Designing a minibinder against Imm1

The binder covers a patch of strands, loops and a little helix on the bacterial immunity protein Imm1. This surface is rich in glutamate and aspartate, with nonpolar and aromatic side chains scattered among them. The structures here are computed, and every change in binding is a prediction rather than a measurement.

Target sequence: MIQLPIYEEFAHWLDDLLENNEMPEETQAYCFNLYEESDEDHIYGVQLVAAGEFDPGDKEGEWACEEVWSSGENIFTVDTSDEDDTGWSHAQELFREMAEEYLRNGKYADVIKGAKGIAMGFVDGDLEIIG

Starting binder sequence: SEEEEQIRRIIKRHLKLALRLQNEVKRMEEEGASEEEIEAYIRESVQAIYEDFNRRIAPFPERAEEIKARAKEALEAHLNPDLLLHFEVVYDGN

Co-folded model of the target and the binder:
Amino acid sequence: MIQLPIYEEFAHWLDDLLENNEMPEETQAYCFNLYEESDEDHIYGVQLVAAGEFDPGDKEGEWACEEVWSSGENIFTVDTSDEDDTGWSHAQELFREMAEEYLRNGKYADVIKGAKGIAMGFVDGDLEIIG
Amino acid sequence: SEEEEQIRRIIKRHLKLALRLQNEVKRMEEEGASEEEIEAYIRESVQAIYEDFNRRIAPFPERAEEIKARAKEALEAHLNPDLLLHFEVVYDGN
């Protein structure tokens, strides 16, 4: 179960994105791209992308490079430096939990769930299908 | 192999950072940023992205030329020509 304050911040970020942007009609899937944002491995970010292709069998995620829309440098960041676990795997789990909670209860969850699929993962790793 | 997997990850990150820049430039244009402001942002961003790439390929000095060629091919497949030229300048300059 994720902590309430961080999820509320994530959800507001995603609400603003989806409220203020129209997703292209050619959108086939959404991807939450995760980044290591600093030279220190304690700050992580998530970017939302709308992809014009969807191939769940391609776990390396070449399909997600067909970006028909993205949040660009509008990145939601998490600083894990004060936590017991500051590693990327923990950050990935945290972002997965927040994304899954948004898909269950988020204000614009139906926009994202309308695509053929929803993936997430670090941009230098494999993608995980979450919806 | 484990080394090849690491190299693929490095190239994918490089491509994703370049695409992130490309999309931000589109947003700047839509918001009416000047050509001068956009050019300065591109030059600064491309330099930072290239420095990140060089740090990550440093452990593979015998394969550096191969990795750069594969990264360039990935960029060529996805970037607009003007942005690609900025990356090519830093590749050739270092």

The 94-residue binder initially meets the target mainly through helix 1. Each trial makes substitutions in the reference, meaning the best binder so far, and is compared with it.

Problem 1. In binder helix 1, Arg8 forms a salt bridge with target Glu60, Arg9 rests on target Asp124, and Leu15 and Leu19 cover target Cys65, with Leu19 also reaching target Glu67. What do R8H, R9K, L15V and L19K do together?

Solution. Predicted affinity falls sharply, and the starting design remains the reference. No reliable bound structure emerges. Losing nonpolar cover over target Cys65 and the charge facing target Glu60 could both contribute.

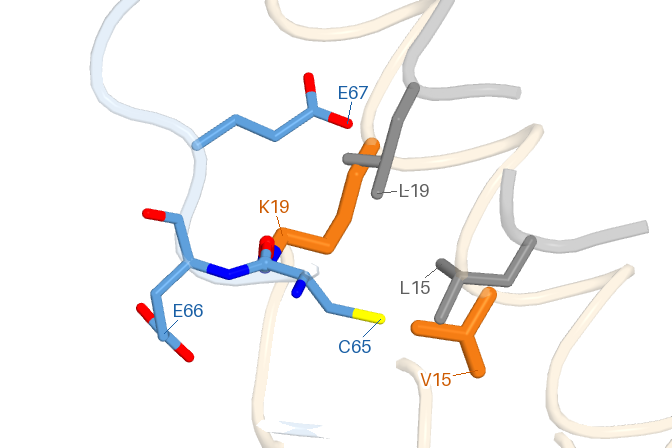
L19K and L15V near target Cys65, Glu66 and Glu67, with old side chains gray, new ones orange and target residues blue. Only one of the repeated predictions is pictured each time, with dashes for its possible hydrogen bonds; some don't hold up in repeat predictions, and the text doesn't count them.

Problem 2. Binder His78, in helix 3, only grazes target Cys65 and Glu66. How does H78Y fare?

Solution. It is predicted to be strongly deleterious and is dropped. The binder cannot be placed with confidence, perhaps because this arrangement does not accommodate the larger ring.

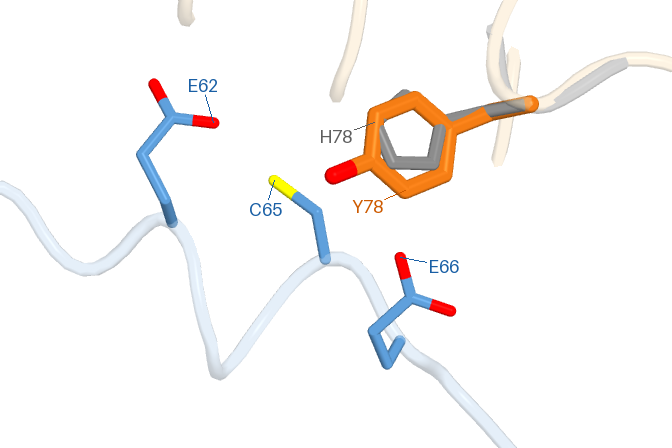
H78Y laid onto the earlier pose, beside target Glu62, Cys65 and Glu66.

Problem 3. Binder Leu17, in helix 1, lies against target Tyr35. What follows from L17W?

Solution. Predicted affinity rises, and this becomes the reference. Binder Trp17 still meets target Tyr35, and its broad ring probably suits that aromatic partner better. Elsewhere, binder His78 gains a hydrogen bond to the target Cys65 backbone, although binder Lys12 leaves target Val123 and binder Glu5 nears the like-charged target Asp126.

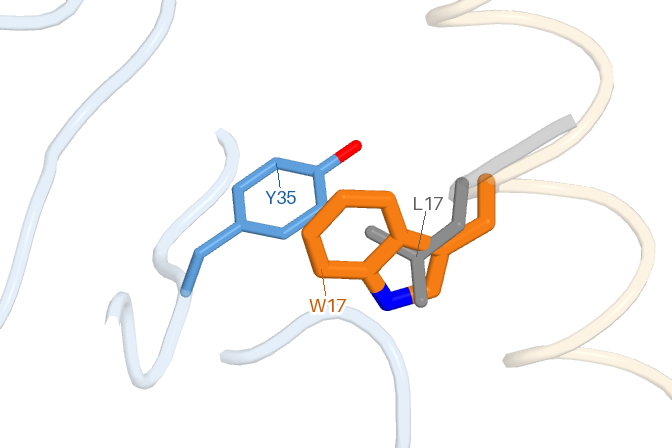
L17W beside target Tyr35.

Problem 4. Binder His78 now rests on target Cys65 and hydrogen-bonds to its backbone. What does H78Y do in this setting?

Solution. The variant is expected to be a much weaker binder and is discarded. Its placement is again uncertain. Losing the hydrogen bond may matter, but cannot explain trial 2, where that bond was absent.

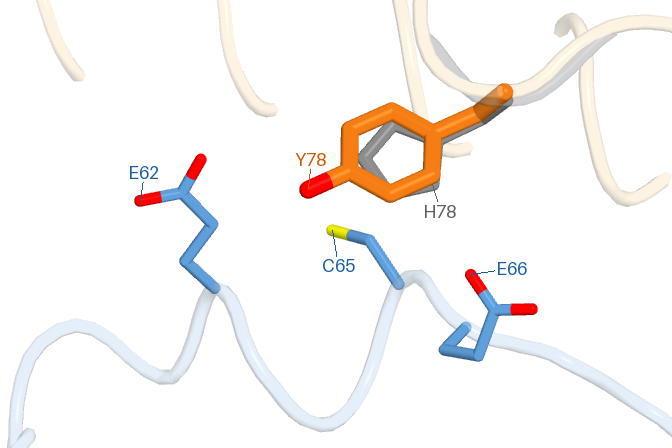
H78Y overlaid on the earlier pose, with target Glu62, Cys65 and Glu66.

Problem 5. Binder Glu24, in helix 1, lies against target Glu73 and hydrogen-bonds to its backbone. What is the effect of E24Q?

Solution. Predicted affinity falls steeply, so the reference stands. No dependable complex is modelled. Glutamine is similar in size and can also form hydrogen bonds, so the contacts do not explain this result.

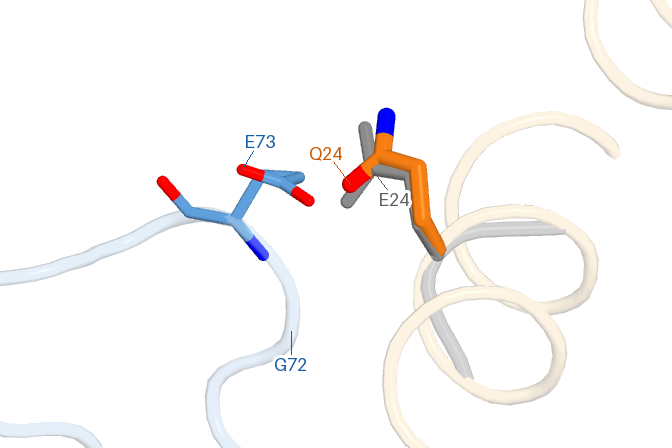
E24Q laid onto the earlier pose, near target Gly72 and Glu73.

Problem 6. In helix 1, binder Arg20 lies across target Tyr35, Glu73 and Ile75 and forms salt bridges with target Glu37 and Glu73. Binder Asn23 hydrogen-bonds to target Glu67 and Ser70, while binder Leu19 and His78 touch target Cys65. What comes of L19K, R20V, N23L and H78A?

Solution. The set is predicted to be highly deleterious and is not kept. It yields no convincing binding mode. Valine cannot supply arginine's reach or charge, a plausible cause, though any of the substitutions could contribute.

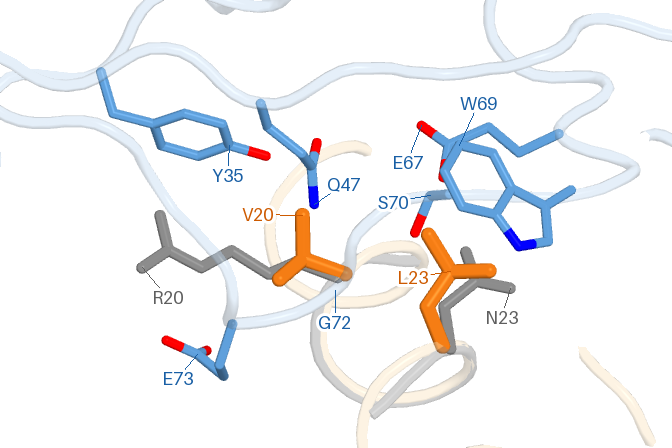
R20V and N23L overlaid on the earlier pose, with target Tyr35, Glu67, Ser70 and Glu73.

Problem 7. In helix 1, binder Arg13 brushes target Val123 and Asp124, and binder Glu24 bonds to the target Glu73 backbone. How do R13N and E24P fare?

Solution. A far weaker binder is expected, and the reference is unchanged. The bound position is unresolved. Proline lacks a backbone amide hydrogen and may distort helix 1, but its effect is not isolated.

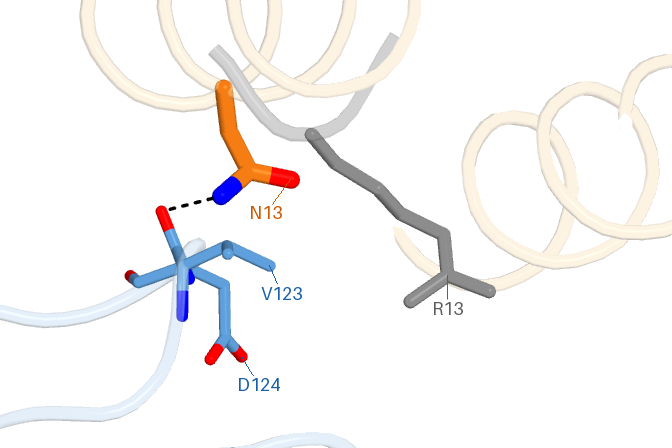
R13N near target Val123 and Asp124.

Problem 8. Binder Arg20 pairs with target Glu37 and Glu73 while lying against target Tyr35 and Ile75. What does R20W alone do?

Solution. Predicted affinity falls a long way, so arginine stays. The variant has no trustworthy pose. Tryptophan offers nonpolar surface but no charge, suggesting that this site prefers a long, flexible, positive side chain.

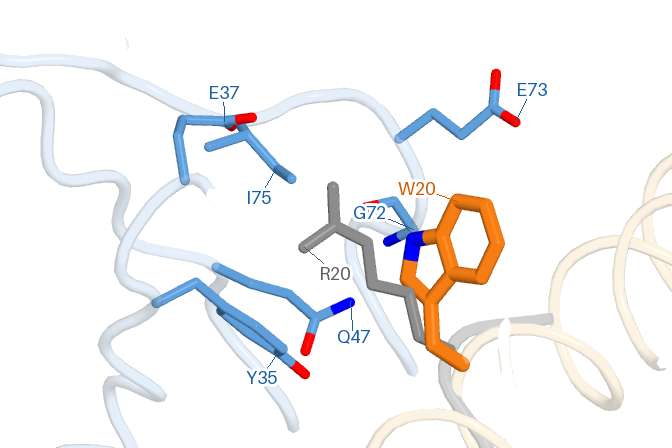
R20W among target Tyr35, Glu37, Glu73 and Ile75.

Problem 9. Binder Leu21 and Arg27 in helix 1 and Ala74 in helix 3 make no lasting target contact, while binder His78 bonds to the target Cys65 backbone. What results from L21H, R27H, A74K and H78Y?

Solution. The combination is predicted to be strongly beneficial and becomes the reference. Binder Lys74 forms a salt bridge with target Glu62. Binder Tyr78 hydrogen-bonds to that glutamate and nestles against target Glu62, Cys65 and Glu66. Binder His27 meets target Trp69 and bonds to the target Ser70 backbone, binder Tyr41 engages target Glu73, and binder His21 has no steady partner.

Since H78Y alone is predicted to be deleterious, its effect seems to depend on its companions. Binder Lys74, a helical turn away, may hold target Glu62 where tyrosine can reach it, though no trial isolates this.

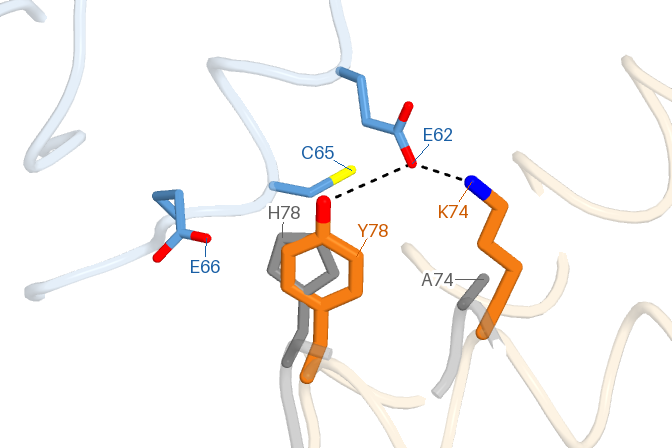
H78Y and A74K beside target Glu62, Cys65 and Glu66.

Problem 10. Binder Arg8 pairs with target Glu60, and binder Arg20 with target Glu37 and Glu73. Binder Arg13 rests on target Val123 and Asp124, and binder Tyr78 bonds to target Glu62. What do R8Y, R13Q, R20H and Y78A do?

Solution. Predicted affinity falls heavily, and the reference holds. No clear pose is found. Removing positive charges from an interface with an acidic target is a likely cause, possibly compounded by losing the ring at binder position 78.

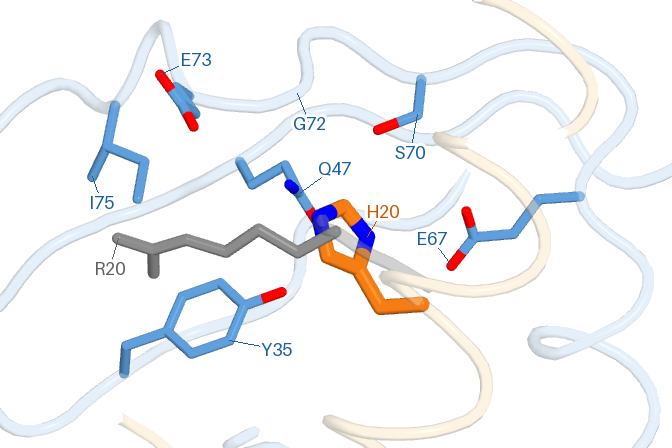
R20H near target Tyr35, Gln47, Glu73 and Ile75.

Problem 11. Binder Lys16, in helix 1, hydrogen-bonds to target Asn33 and Tyr35 and touches target Cys65 and Val123. Binder Arg20 and Glu24 engage target Glu73, and binder Arg56, in helix 2, skims target Glu36. What follows from K16E, R20M, E24T and R56K?

Solution. This is expected to be a much weaker binder and is set aside. Binder Glu16 sits near the like-charged target Glu67, and binder Met20 touches target Gly72 and Glu73 without salt bridges. Binder Thr24 preserves the old contacts, while Lys56 has no steady ones. The lost salt bridges are a reasonable suspect, consistent with trial 8.

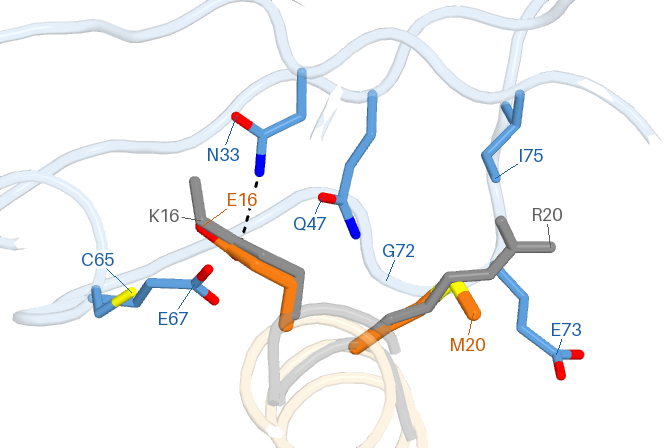
K16E and R20M with target Asn33, Cys65, Glu67 and Glu73.

Problem 12. Binder Leu19 sits against target Cys65 and Glu67. How does L19I fare?

Solution. It is predicted to be deleterious, so leucine stays. Isoleucine touches the same residues, but binder Arg8, Leu15 and His27 lose their contacts with target Glu60, Cys65 and Trp69, respectively. Branching closer to the backbone may shift how the helix sits.

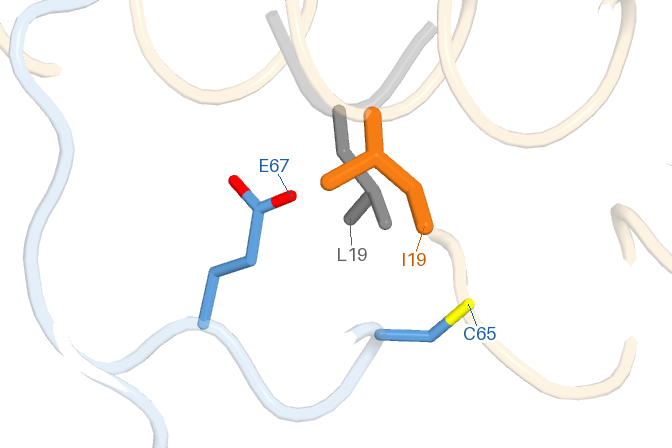
L19I against target Cys65 and Glu67.

Problem 13. Binder Lys12, in helix 1, hydrogen-bonds to the backbone of target Glu60 and Gly125. Binder Leu15, Lys16 and Tyr78 all touch target Cys65. What is the effect of K12L, L15K, K16F and Y78N?

Solution. Predicted affinity falls greatly, and none is carried forward. The complex cannot be modelled reliably. The set probably disrupts both hydrogen bonding and the packing around target Cys65, with each substitution's share unknown.

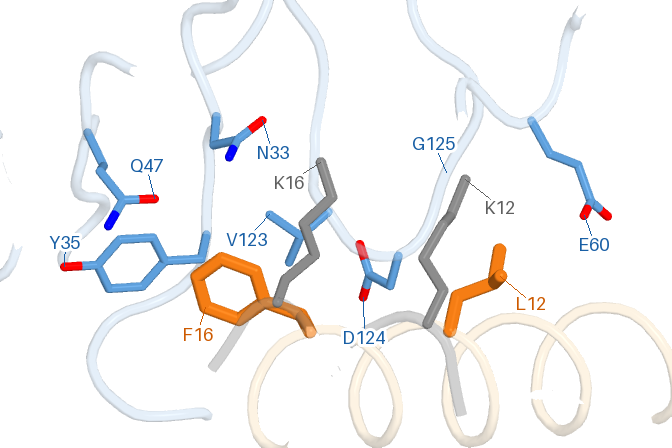
K16F and K12L near target Asn33, Glu60, Val123 and Gly125.

Problem 14. Binder Glu24 still bonds to the target Glu73 backbone, and binder Ala77, in helix 3, has no regular target partner. What do E24Q and A77K do?

Solution. A stronger binder is expected, and it becomes the reference. Binder Gln24 keeps the old contacts, and binder Lys77 adds a salt bridge to target Glu62. Better charge matching may explain the gain. However, E24Q alone is predicted to be strongly deleterious in trial 5, on an earlier reference, and neither substitution is isolated here.

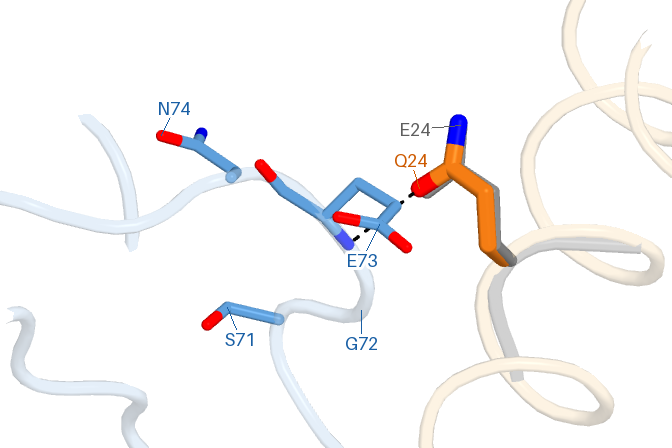
E24Q beside target Ser71, Gly72, Glu73 and Asn74.

Problem 15. Binder Lys16 now has a salt bridge to target Glu67, hydrogen bonds with target Tyr35 and Ala64, and contact with target Cys65 and Val123. What does K16E alone do?

Solution. It is predicted to be roughly neutral, and the reference keeps lysine. Binder Glu16 retains the packing and its backbone bond to target Tyr35, and bonds to target Asn33, perhaps offsetting repulsion from target Glu67. This suggests that K16E is not the main cause in trial 11, although the reference differs.

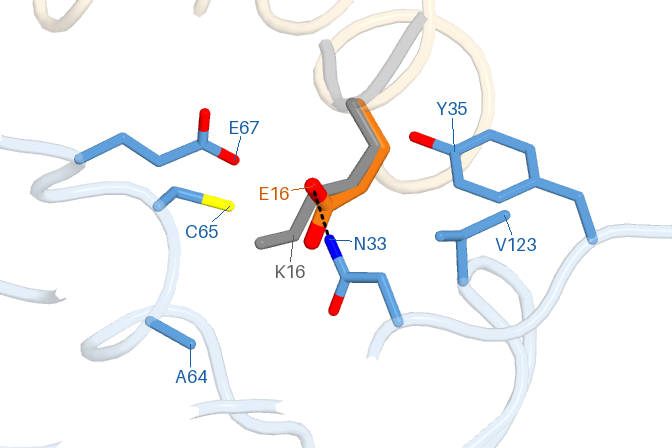
K16E among target Asn33, Tyr35, Cys65, Glu67 and Val123.

Problem 16. Binder Leu19 covers target Cys65 and Glu67. In helix 2, binder Tyr41 bonds to target Glu73, binder Arg55 pairs with target Asp39, and binder Arg56 has no stable contact. What comes of L19N, Y41E, R55I and R56N?

Solution. The set is predicted to be severely deleterious and is rejected. Binder Asn19 trades packing against target Cys65 for a bond to its backbone, and the substituted helix 2 residues make no steady contact. Binder Gln24 also loses its bond to target Glu73. Reduced nonpolar cover and lost support from helix 2 may both matter.

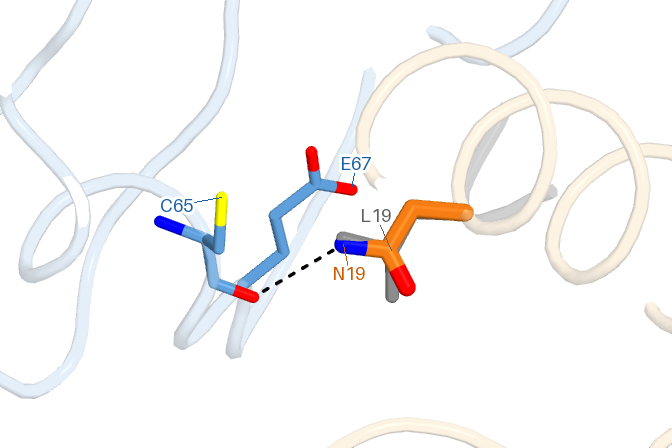
L19N next to target Cys65 and Glu67.

Problem 17. Binder Asn23 hydrogen-bonds to target Glu67 and Ser70 and leans on the latter. How does N23G fare?

Solution. Predicted affinity rises, giving a new reference. Binder Gly23 makes only glancing contact with target Ser70 and Gly72. Binder Arg20 gains packing against target Gln47, as does binder Lys74 against target Glu62, while binder Lys16 exchanges target Ala64 and Glu67 for Asn33. Removing the side chain may let the helix settle more snugly, outweighing the lost bonds.

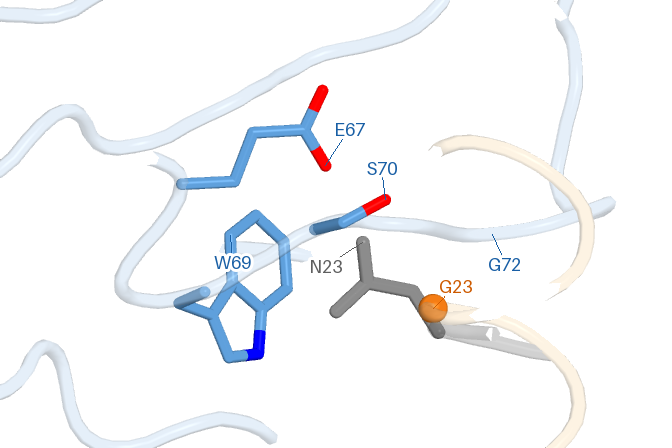
N23G near target Glu67, Trp69, Ser70 and Gly72.

The best design overall carries L17W, L21H, N23G, E24Q, R27H, A74K, A77K and H78Y, and is expected to be a far stronger binder than the start.

Final binder sequence: SEEEEQIRRIIKRHLKWALRHQGQVKHMEEEGASEEEIEAYIRESVQAIYEDFNRRIAPFPERAEEIKARAKEKLEKYLNPDLLLHFEVVYDGN

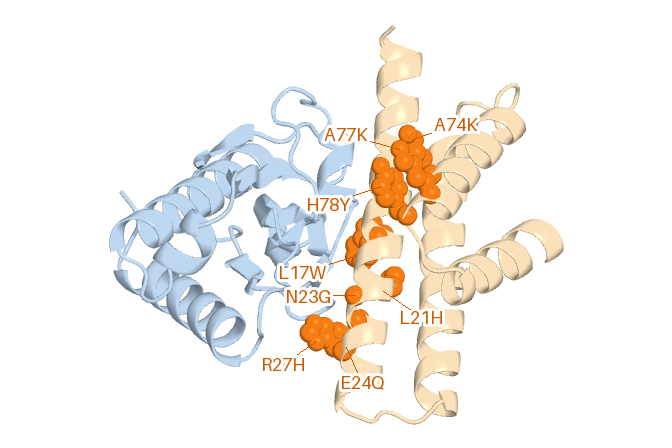
The whole final complex, with the target pale blue, the binder pale orange and side chains that differ from the start as orange spheres.

The predictions favor a binder whose helix 1 combines positive charge with well-fitted nonpolar groups. Binder Arg20 reaches target Glu37 and Glu73, a large aromatic at binder position 17 covers target Tyr35, and leucine suits position 19 over target Cys65. Glycine is preferred to asparagine at binder position 23, while position 16 accepts lysine or glutamate. Binder Arg8, Lys12, Leu15, His21, Gln24 and His27 also line the modelled interface, but the support for them comes from grouped substitutions.

On binder helix 3, the predictions favor lysines at positions 74 and 77 together with Tyr78, gathered around target Glu62. They argue against replacing binder Arg20, putting isoleucine or polar residues at position 19, stripping several positive charges, placing proline at position 24, or introducing Tyr78 or Gln24 without the substitutions that accompany them.